A lysine on a helix of dihydroneopterin aldolase, from candidate division MSBL1, offers a binder two kinds of chemistry: a positive tip for salt bridges and a hydrocarbon stem for packing. This enzyme is our target, and the binder is a 65-residue miniprotein with two helices joined by an acidic loop.

Target sequence: MPKNPQEDPAKEHFDSNTTDRERAIFEGAITLGAIYHQFVGAPIHDPKVLERAMEKTATAQPFTESAEVKITSDSGKKEPPYEYPELTGKMLEIGILAKYGEAQVELGMQYVPELDYPLMFIKTLNP

Starting binder: GREEEKDIKAAIYIQFIKDFQLAIPRLENNDDGDHDDTPEEKQEIIKALKLVKQTTINKLIKLLQ

Predicted structure:
């Protein structure tokens, strides 16, 4: 997929008033939501490998410049009877860097205990 | 209700399985772009994706029983 507006064949489907920042937010949010839901419930055979798998899945998406995934797990050791522990939202911290044209935005995900919720949010807007 | 929720879940699982079916061969064929993973690292990543795909398939089978 193209990485900038001049090479983006999908651009014509967006409202002509859509800013580059709005597009970057949209694309980053889609990437974040997609990898979260694709991987939650996955077995954690090796947390570092799963982090990399999620990161590569994210950066395969259009306009996703980079991704950082951190899994905090109880080591991934098997329990009798005794599968790998399953990935949950409480274990995840995700950062997505999205770029479109000159716009650059960072989207994030982390579990917020006060909300009992795996919150996804706009972390940083780069004006 | 719950029957509509089951149908929506099944559709989501099917879409995820399709996504993995496309992504895994791209990594196996080195079509994933400019990433500098070693061959050994890439094979571990492929193994992880296949495991996630199989888990998703198993969840779909269980849902449809």

All structures and binding effects here come from computation, and none has been measured.

That lysine is target Lys56, which, along with Arg52, faces the binder's loop. The binder's first helix lies against target His37, Gln38 and Phe39, while its second covers a largely nonpolar surface that includes Pro43, Val49 and Ala53. Every mutation is in the binder, and each mutant is compared with the baseline, meaning the best design so far.

## T55I

Binder Thr55, on the second helix, only grazes target Gly41 and Pro43. With T55I, the design is predicted to be a far better binder than the start, and it becomes the baseline.

Ile55 packs against Pro43, probably because an all-hydrocarbon side chain suits the proline ring better than a hydroxyl does. Other contacts shift too: binder Leu22 and Arg26 reach target Ala60, while binder Leu51 leaves target Pro43 and His45, and binder Val52 leaves target Ala42.

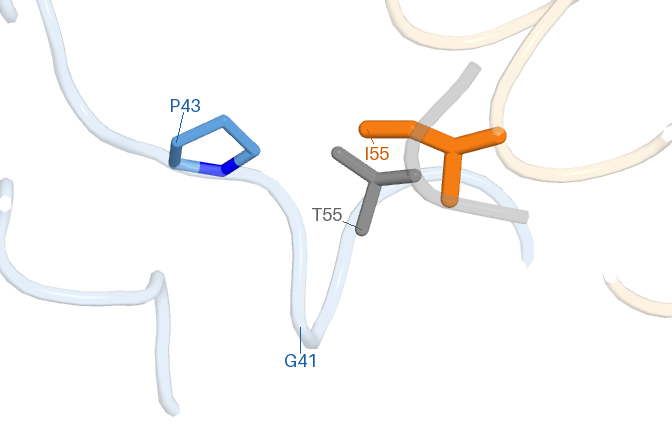
T55I, with the old side chain in gray, the new one in orange, and target Gly41 and Pro43 in blue. Only one of the repeated predictions is pictured each time, with dashes for its possible hydrogen bonds; the text goes by what most predictions agree on, which may be fewer bonds.

## F20L, L22I and D37E

Binder Phe20 rests on target Gln38 and Phe39, Leu22 touches target Ala60, and Asp37 forms salt bridges with target Arg52 and Lys56. If you make F20L, L22I and D37E together, predicted binding drops sharply.

No reliable bound arrangement emerges, so there are no new contacts to read. Losing the aromatic ring is a plausible cause, but three simultaneous mutations cannot establish that.

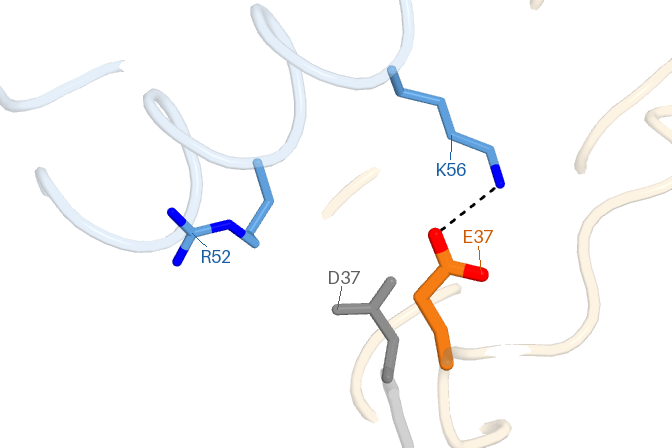
D37E beside target Arg52 and Lys56.

## E44Y

Binder Glu44, on the second helix, lies against target Val49. Under E44Y, the modelled interaction is strongly disfavoured.

Tyr44 still packs against Val49, so the contacts do not explain the loss. The ring's bulk or the missing negative charge may matter.

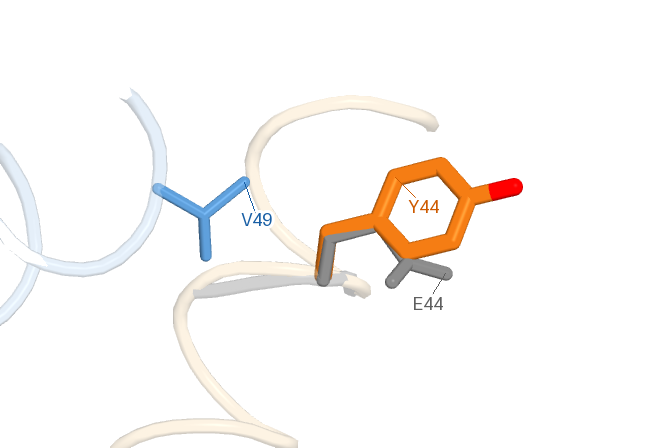
E44Y next to target Val49.

## A48L

One turn along, binder Ala48 just brushes target Val49 and Ala53. What happens to predicted binding with A48L is that it goes down.

Leu48 packs against target Val49, Leu50 and Ala53, but binder Ile55 loses target Pro43. The larger side chain may prop the helix away from the surface, gaining contact locally at a cost further along.

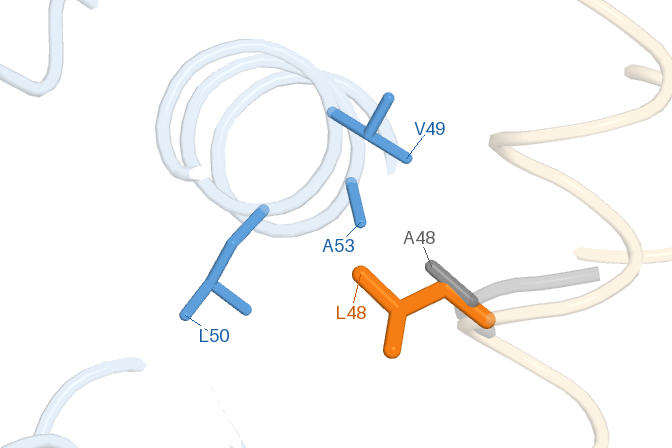
A48L with target Val49, Leu50 and Ala53.

## I45M

Binder Ile45, also on the second helix, sits against target Arg52 and Ala53. I45M gives what is expected to be a far poorer binder than the baseline.

The mutant cannot be placed on the target with confidence. Both residues are hydrophobic, which suggests that isoleucine's compact, branched shape supplies a fit that flexible methionine cannot.

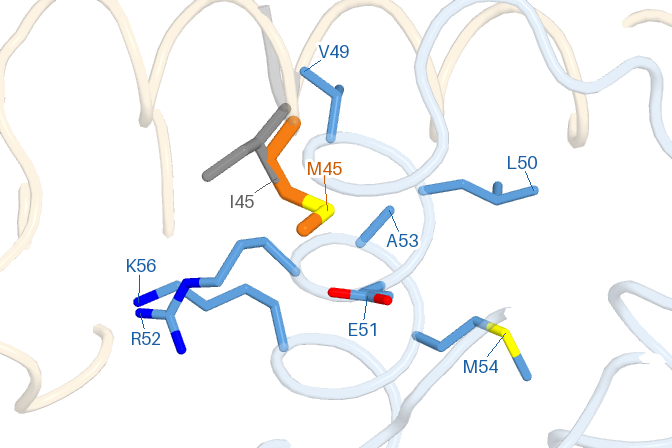
I45M laid onto the earlier design's pose, near target residues including Arg52, Ala53 and Lys56.

## D19G, L22I and D37E

Binder Asp19 hydrogen-bonds to target Gln38, Leu22 meets target Ala60, and Asp37 pairs with target Arg52 and Lys56. If you make D19G, L22I and D37E, computed binding falls steeply.

Glu37 keeps both salt bridges, but Gly19 and Ile22 hardly reach the target. A new backbone hydrogen bond between binder Phe16 and target Gln38 apparently cannot compensate. The first-helix mutations are the likelier cause, especially as glycine tends to destabilize helices.

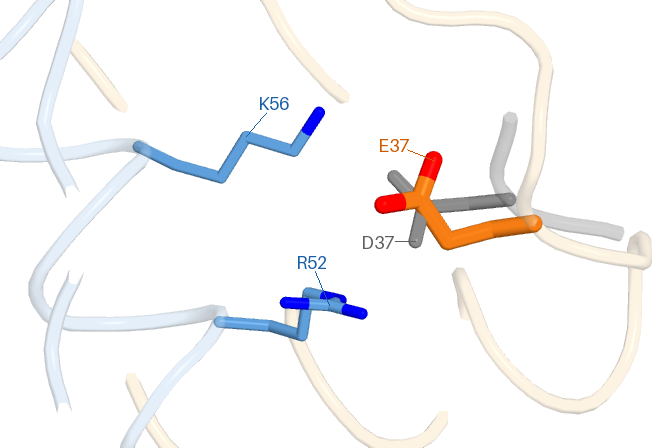
The D37E mutation of this combination, with target Arg52 and Lys56.

## D32Y

In the binder's loop, Asp32 forms a salt bridge with target Lys56. Under D32Y, interaction with the target is predicted to be disfavoured.

Tyr32 packs against Lys56 and hydrogen-bonds to its backbone, and binder Leu51 regains target Pro43. These contacts seem to be worth less than the charge pair they replace.

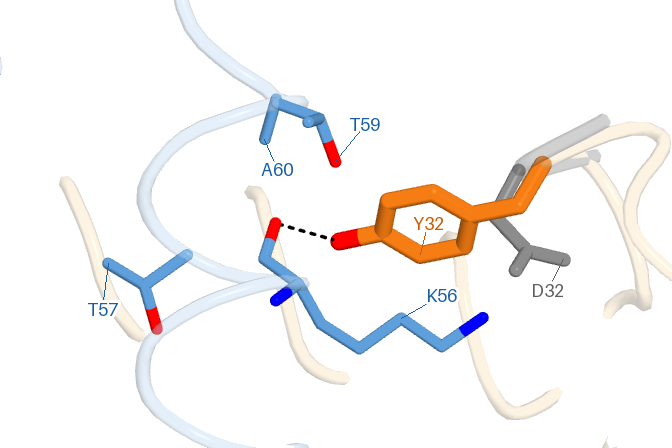
D32Y with target Lys56, Thr57, Thr59 and Ala60.

## D19G, E44K and A48V

Binder Asp19 bonds to target Gln38, Glu44 rests on target Val49, and Ala48 skims target Val49 and Ala53. What happens with D19G, E44K and A48V is that modelled binding weakens.

Lys44 retains its contact and Val48 packs more fully, while Gly19 gives up its hydrogen bond and binder Phe16 gains a backbone one with target Gln38. Binder Ile55 leaves target Pro43, as it does with A48L. That hints again at crowding from position 48, though the three effects cannot be separated.

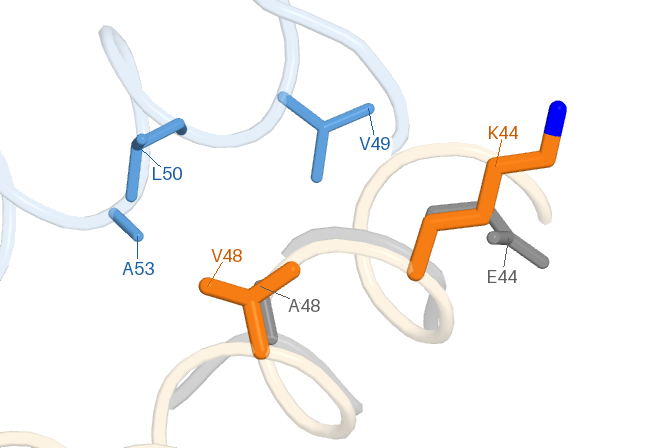
A48V and E44K near target Val49, Leu50 and Ala53.

## D7K, F16W and D36S

Binder Phe16 lies on target His37 and Gln38, whereas Asp7 in the first helix and Asp36 in the loop have no lasting target contact. D7K, F16W and D36S yield a better predicted binder, and all three enter the baseline.

Trp16 presents a broader ring to the same two residues, Ser36 hydrogen-bonds to target Arg52, and Lys7 finds no steady partner. The larger ring or the new bond could account for the gain, as could the change in overall charge, but no mutant isolates them.

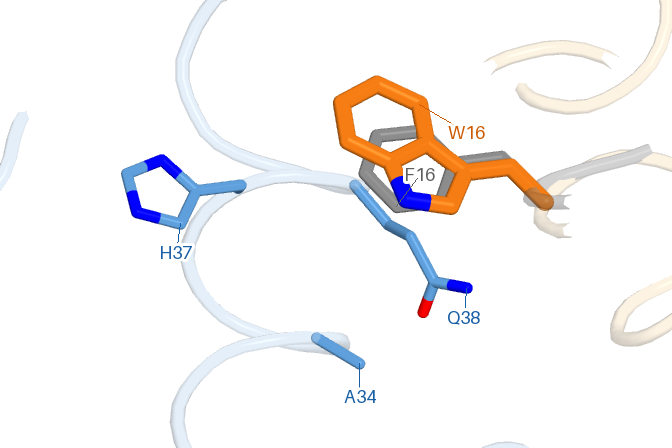
F16W with target Ala34, His37 and Gln38.

## F20V, L22M and L49V

Binder Phe20 now touches target Gln38, Phe39 and Thr57. Binder Leu22 meets target Ala60, and Leu49 spans target Phe39 and Ala53. If you make F20V, L22M and L49V, expected binding goes down a long way.

Met22 holds Ala60 and binder Leu51 picks up target Pro43, but Val20 keeps only Gln38 and Val49 only Ala53. Both valines fall short of target Phe39, which probably leaves a hydrophobic part of the interface underfilled.

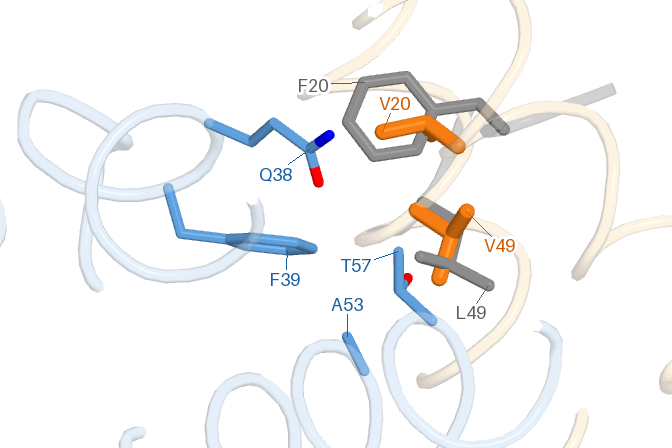
F20V and L49V around target Gln38, Phe39, Ala53 and Thr57.

## R26A

Binder Arg26, late in the first helix, leans on target Ala60. Under R26A, the computed interaction is disfavoured.

Ala26 makes no consistent contact, although binder Asp19 gains a hydrogen bond to target Gln61. Position 26 seems to need a long side chain to reach the target.

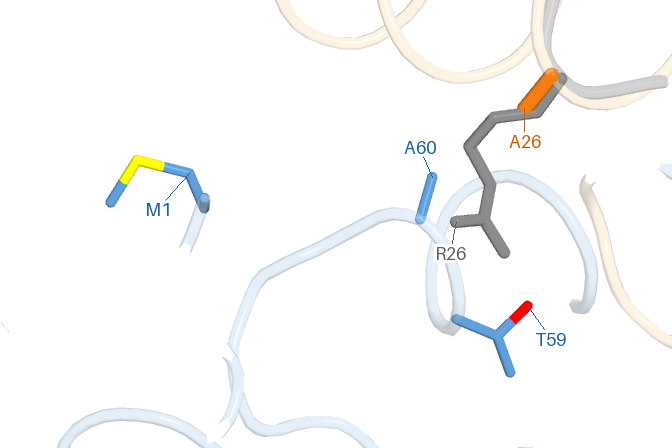
R26A with target Met1, Thr59 and Ala60.

## P25S

Binder Pro25 sits in the first helix without a steady target contact. With P25S, what happens to predicted binding is that it goes up, and this mutant becomes the baseline.

Ser25 has no steady contact either, but binder Ile45 now packs against target Lys56. Proline lacks the backbone NH that a helix uses for hydrogen bonding, so replacing it may let the binder settle into a better shape.

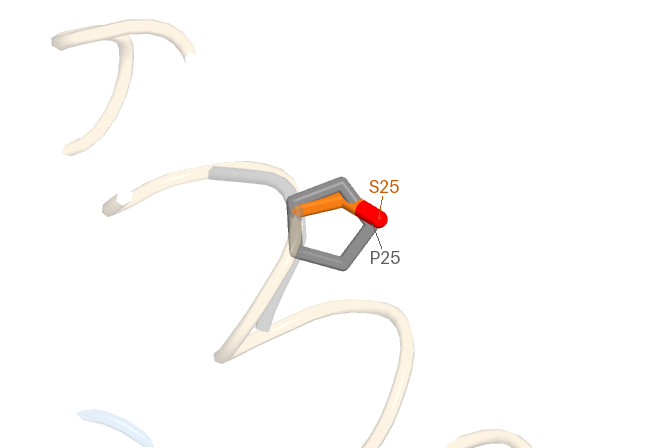
P25S, with no target residue near enough to be drawn.

## R26K

In this baseline, binder Arg26 touches target Ala60 and hydrogen-bonds to the backbone of target Thr59. R26K is predicted to bind on par with the baseline and is not carried forward.

Lys26 loses the hydrogen bond but still reaches Ala60. Read alongside R26A, this suggests that packing by the long stem matters more than bonding at the tip.

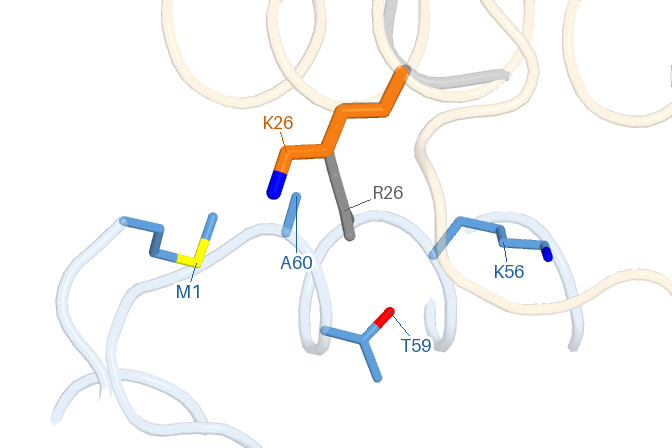
R26K with target Met1, Lys56, Thr59 and Ala60.

## D37E

Binder Asp37 bridges target Arg52 and Lys56. If you make D37E alone, modelled binding stays about the same, and the baseline keeps aspartate.

Glu37 pairs only with Lys56. Binder Asp34 also loses a salt bridge to Arg52, and binder Ile45 slips off Lys56, so these contacts appear dispensable. The two earlier combinations containing D37E therefore probably suffer from their other mutations.

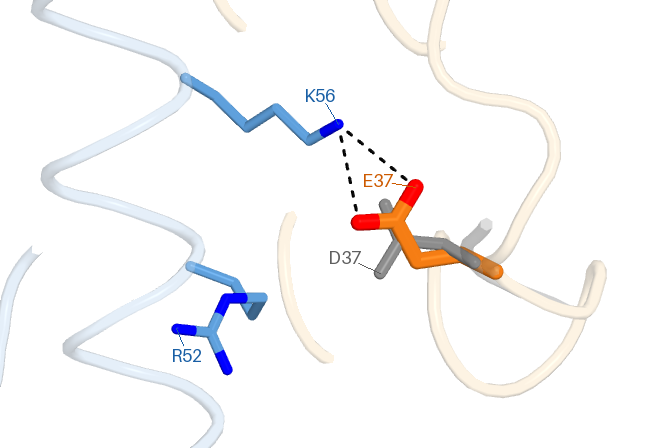
D37E on its own, beside target Arg52 and Lys56.

## G1S, D31T and D37L

Binder Gly1 and Asp31 have no regular target partners, while Asp37 pairs with target Arg52 and Lys56. Under G1S, D31T and D37L, the predicted interaction is essentially unaffected, and the baseline stands.

Leu37 only grazes Lys56. Binder Asp34 loses its bridge to Arg52 and packs against Lys56, which binder Ile45 no longer does. The loop may have enough other acidic residues to spare the charge at position 37.

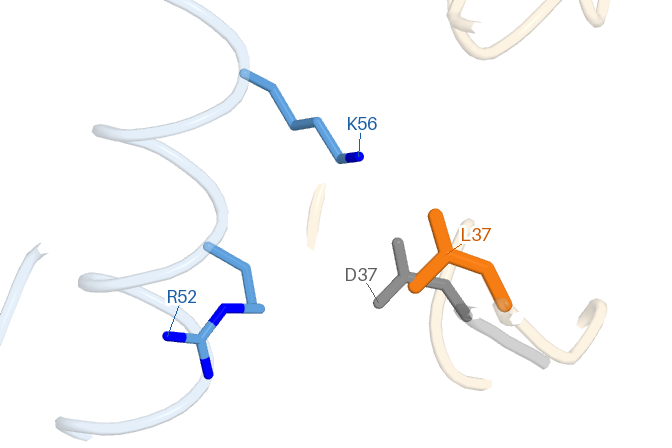
D37L near target Arg52 and Lys56.

## W16S, D19L and D32Y

Binder Trp16 covers target His37 and Gln38, Asp19 bonds to that same Gln38, and Asp32 pairs with target Lys56. What happens with W16S, D19L and D32Y is that computed binding falls a great deal.

Ser16 touches and hydrogen-bonds to Gln38 but loses His37, and Leu19 packs against target Thr57 and Gln61 instead of bonding to Gln38. Tyr32 bonds to the Lys56 backbone and lies against target Lys56 and Thr59, while binder Ile45 loses Lys56. D32Y is unfavourable alone, and removing the large ring and Asp19's bond plausibly adds to the cost.

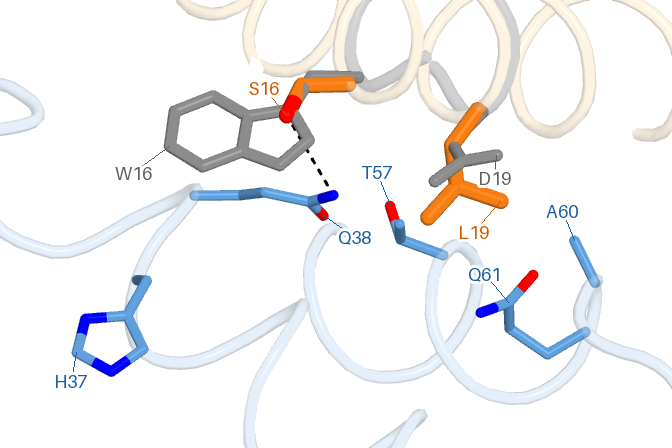
D19L and W16S with target His37, Gln38, Thr57, Ala60 and Gln61.

## D19N, F20L and A48L

Binder Asp19 bonds to target Gln38, Phe20 contacts target Gln38, Phe39 and Thr57, and Ala48 lightly meets target Val49 and Ala53. D19N, F20L and A48L make a far poorer predicted binder than the baseline.

Asn19 bonds to target Gln38 and Gln61, and binder Ala23 reaches Thr57, but Leu20 retains only Phe39. Leu48 again packs against target Val49, Leu50 and Ala53, while binder Ile55 and Ile45 lose target Pro43 and Lys56, respectively. Reduced coverage at position 20 probably compounds the penalty seen with A48L alone.

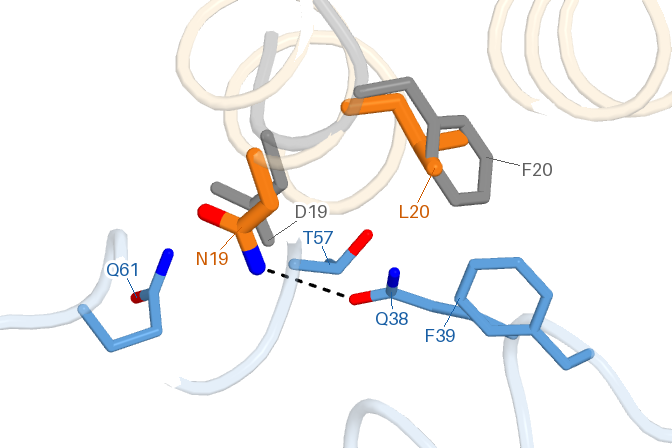
F20L and D19N with target Gln38, Phe39, Thr57 and Gln61.

## What the target wants

The best design carries D7K, F16W, P25S, D36S and T55I. Its interface is modelled with confidence, and it is predicted to bind far better than the start.

Final binder: GREEEKKIKAAIYIQWIKDFQLAISRLENNDDGDHSDTPEEKQEIIKALKLVKQITINKLIKLLQ

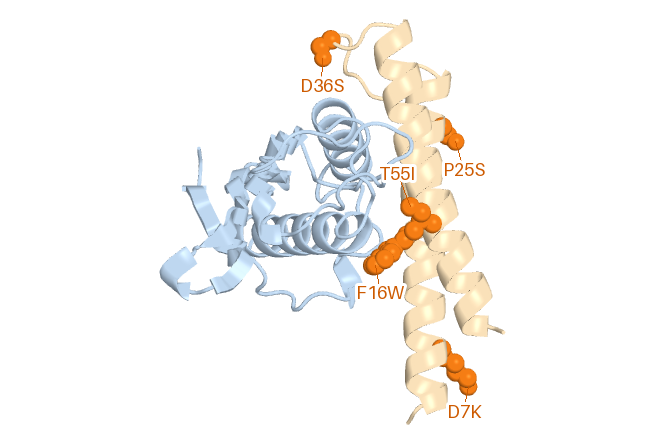
The whole final complex, with the target in pale blue, the binder in pale orange, and side chains that differ from the start as orange spheres.

On the binder's first helix, the predictions favour large aromatics at positions 16 and 20, covering target His37, Gln38 and Phe39, with Asp19 bonding to target Gln38. These preferences rest on combined mutations. Single mutations support a long side chain at 26, either arginine or lysine, to reach target Ala60, and serine over proline at 25.

On the second helix, they favour isoleucine at 55 against target Pro43, isoleucine at 45 against target Arg52 and Ala53, glutamate at 44 and a small residue at 48. Leu49 is probably worth keeping too. In the loop, Asp32 is the preferred partner for target Lys56 and Ser36 can bond to target Arg52, while position 37 tolerates both glutamate and leucine.

The predictions argue against shrinking the aromatics, putting glycine at 19, adding bulk at 48, or using methionine at 45 or tyrosine at 32 or 44. When a larger side chain gains contacts on this target, check what the rest of the binder gives up.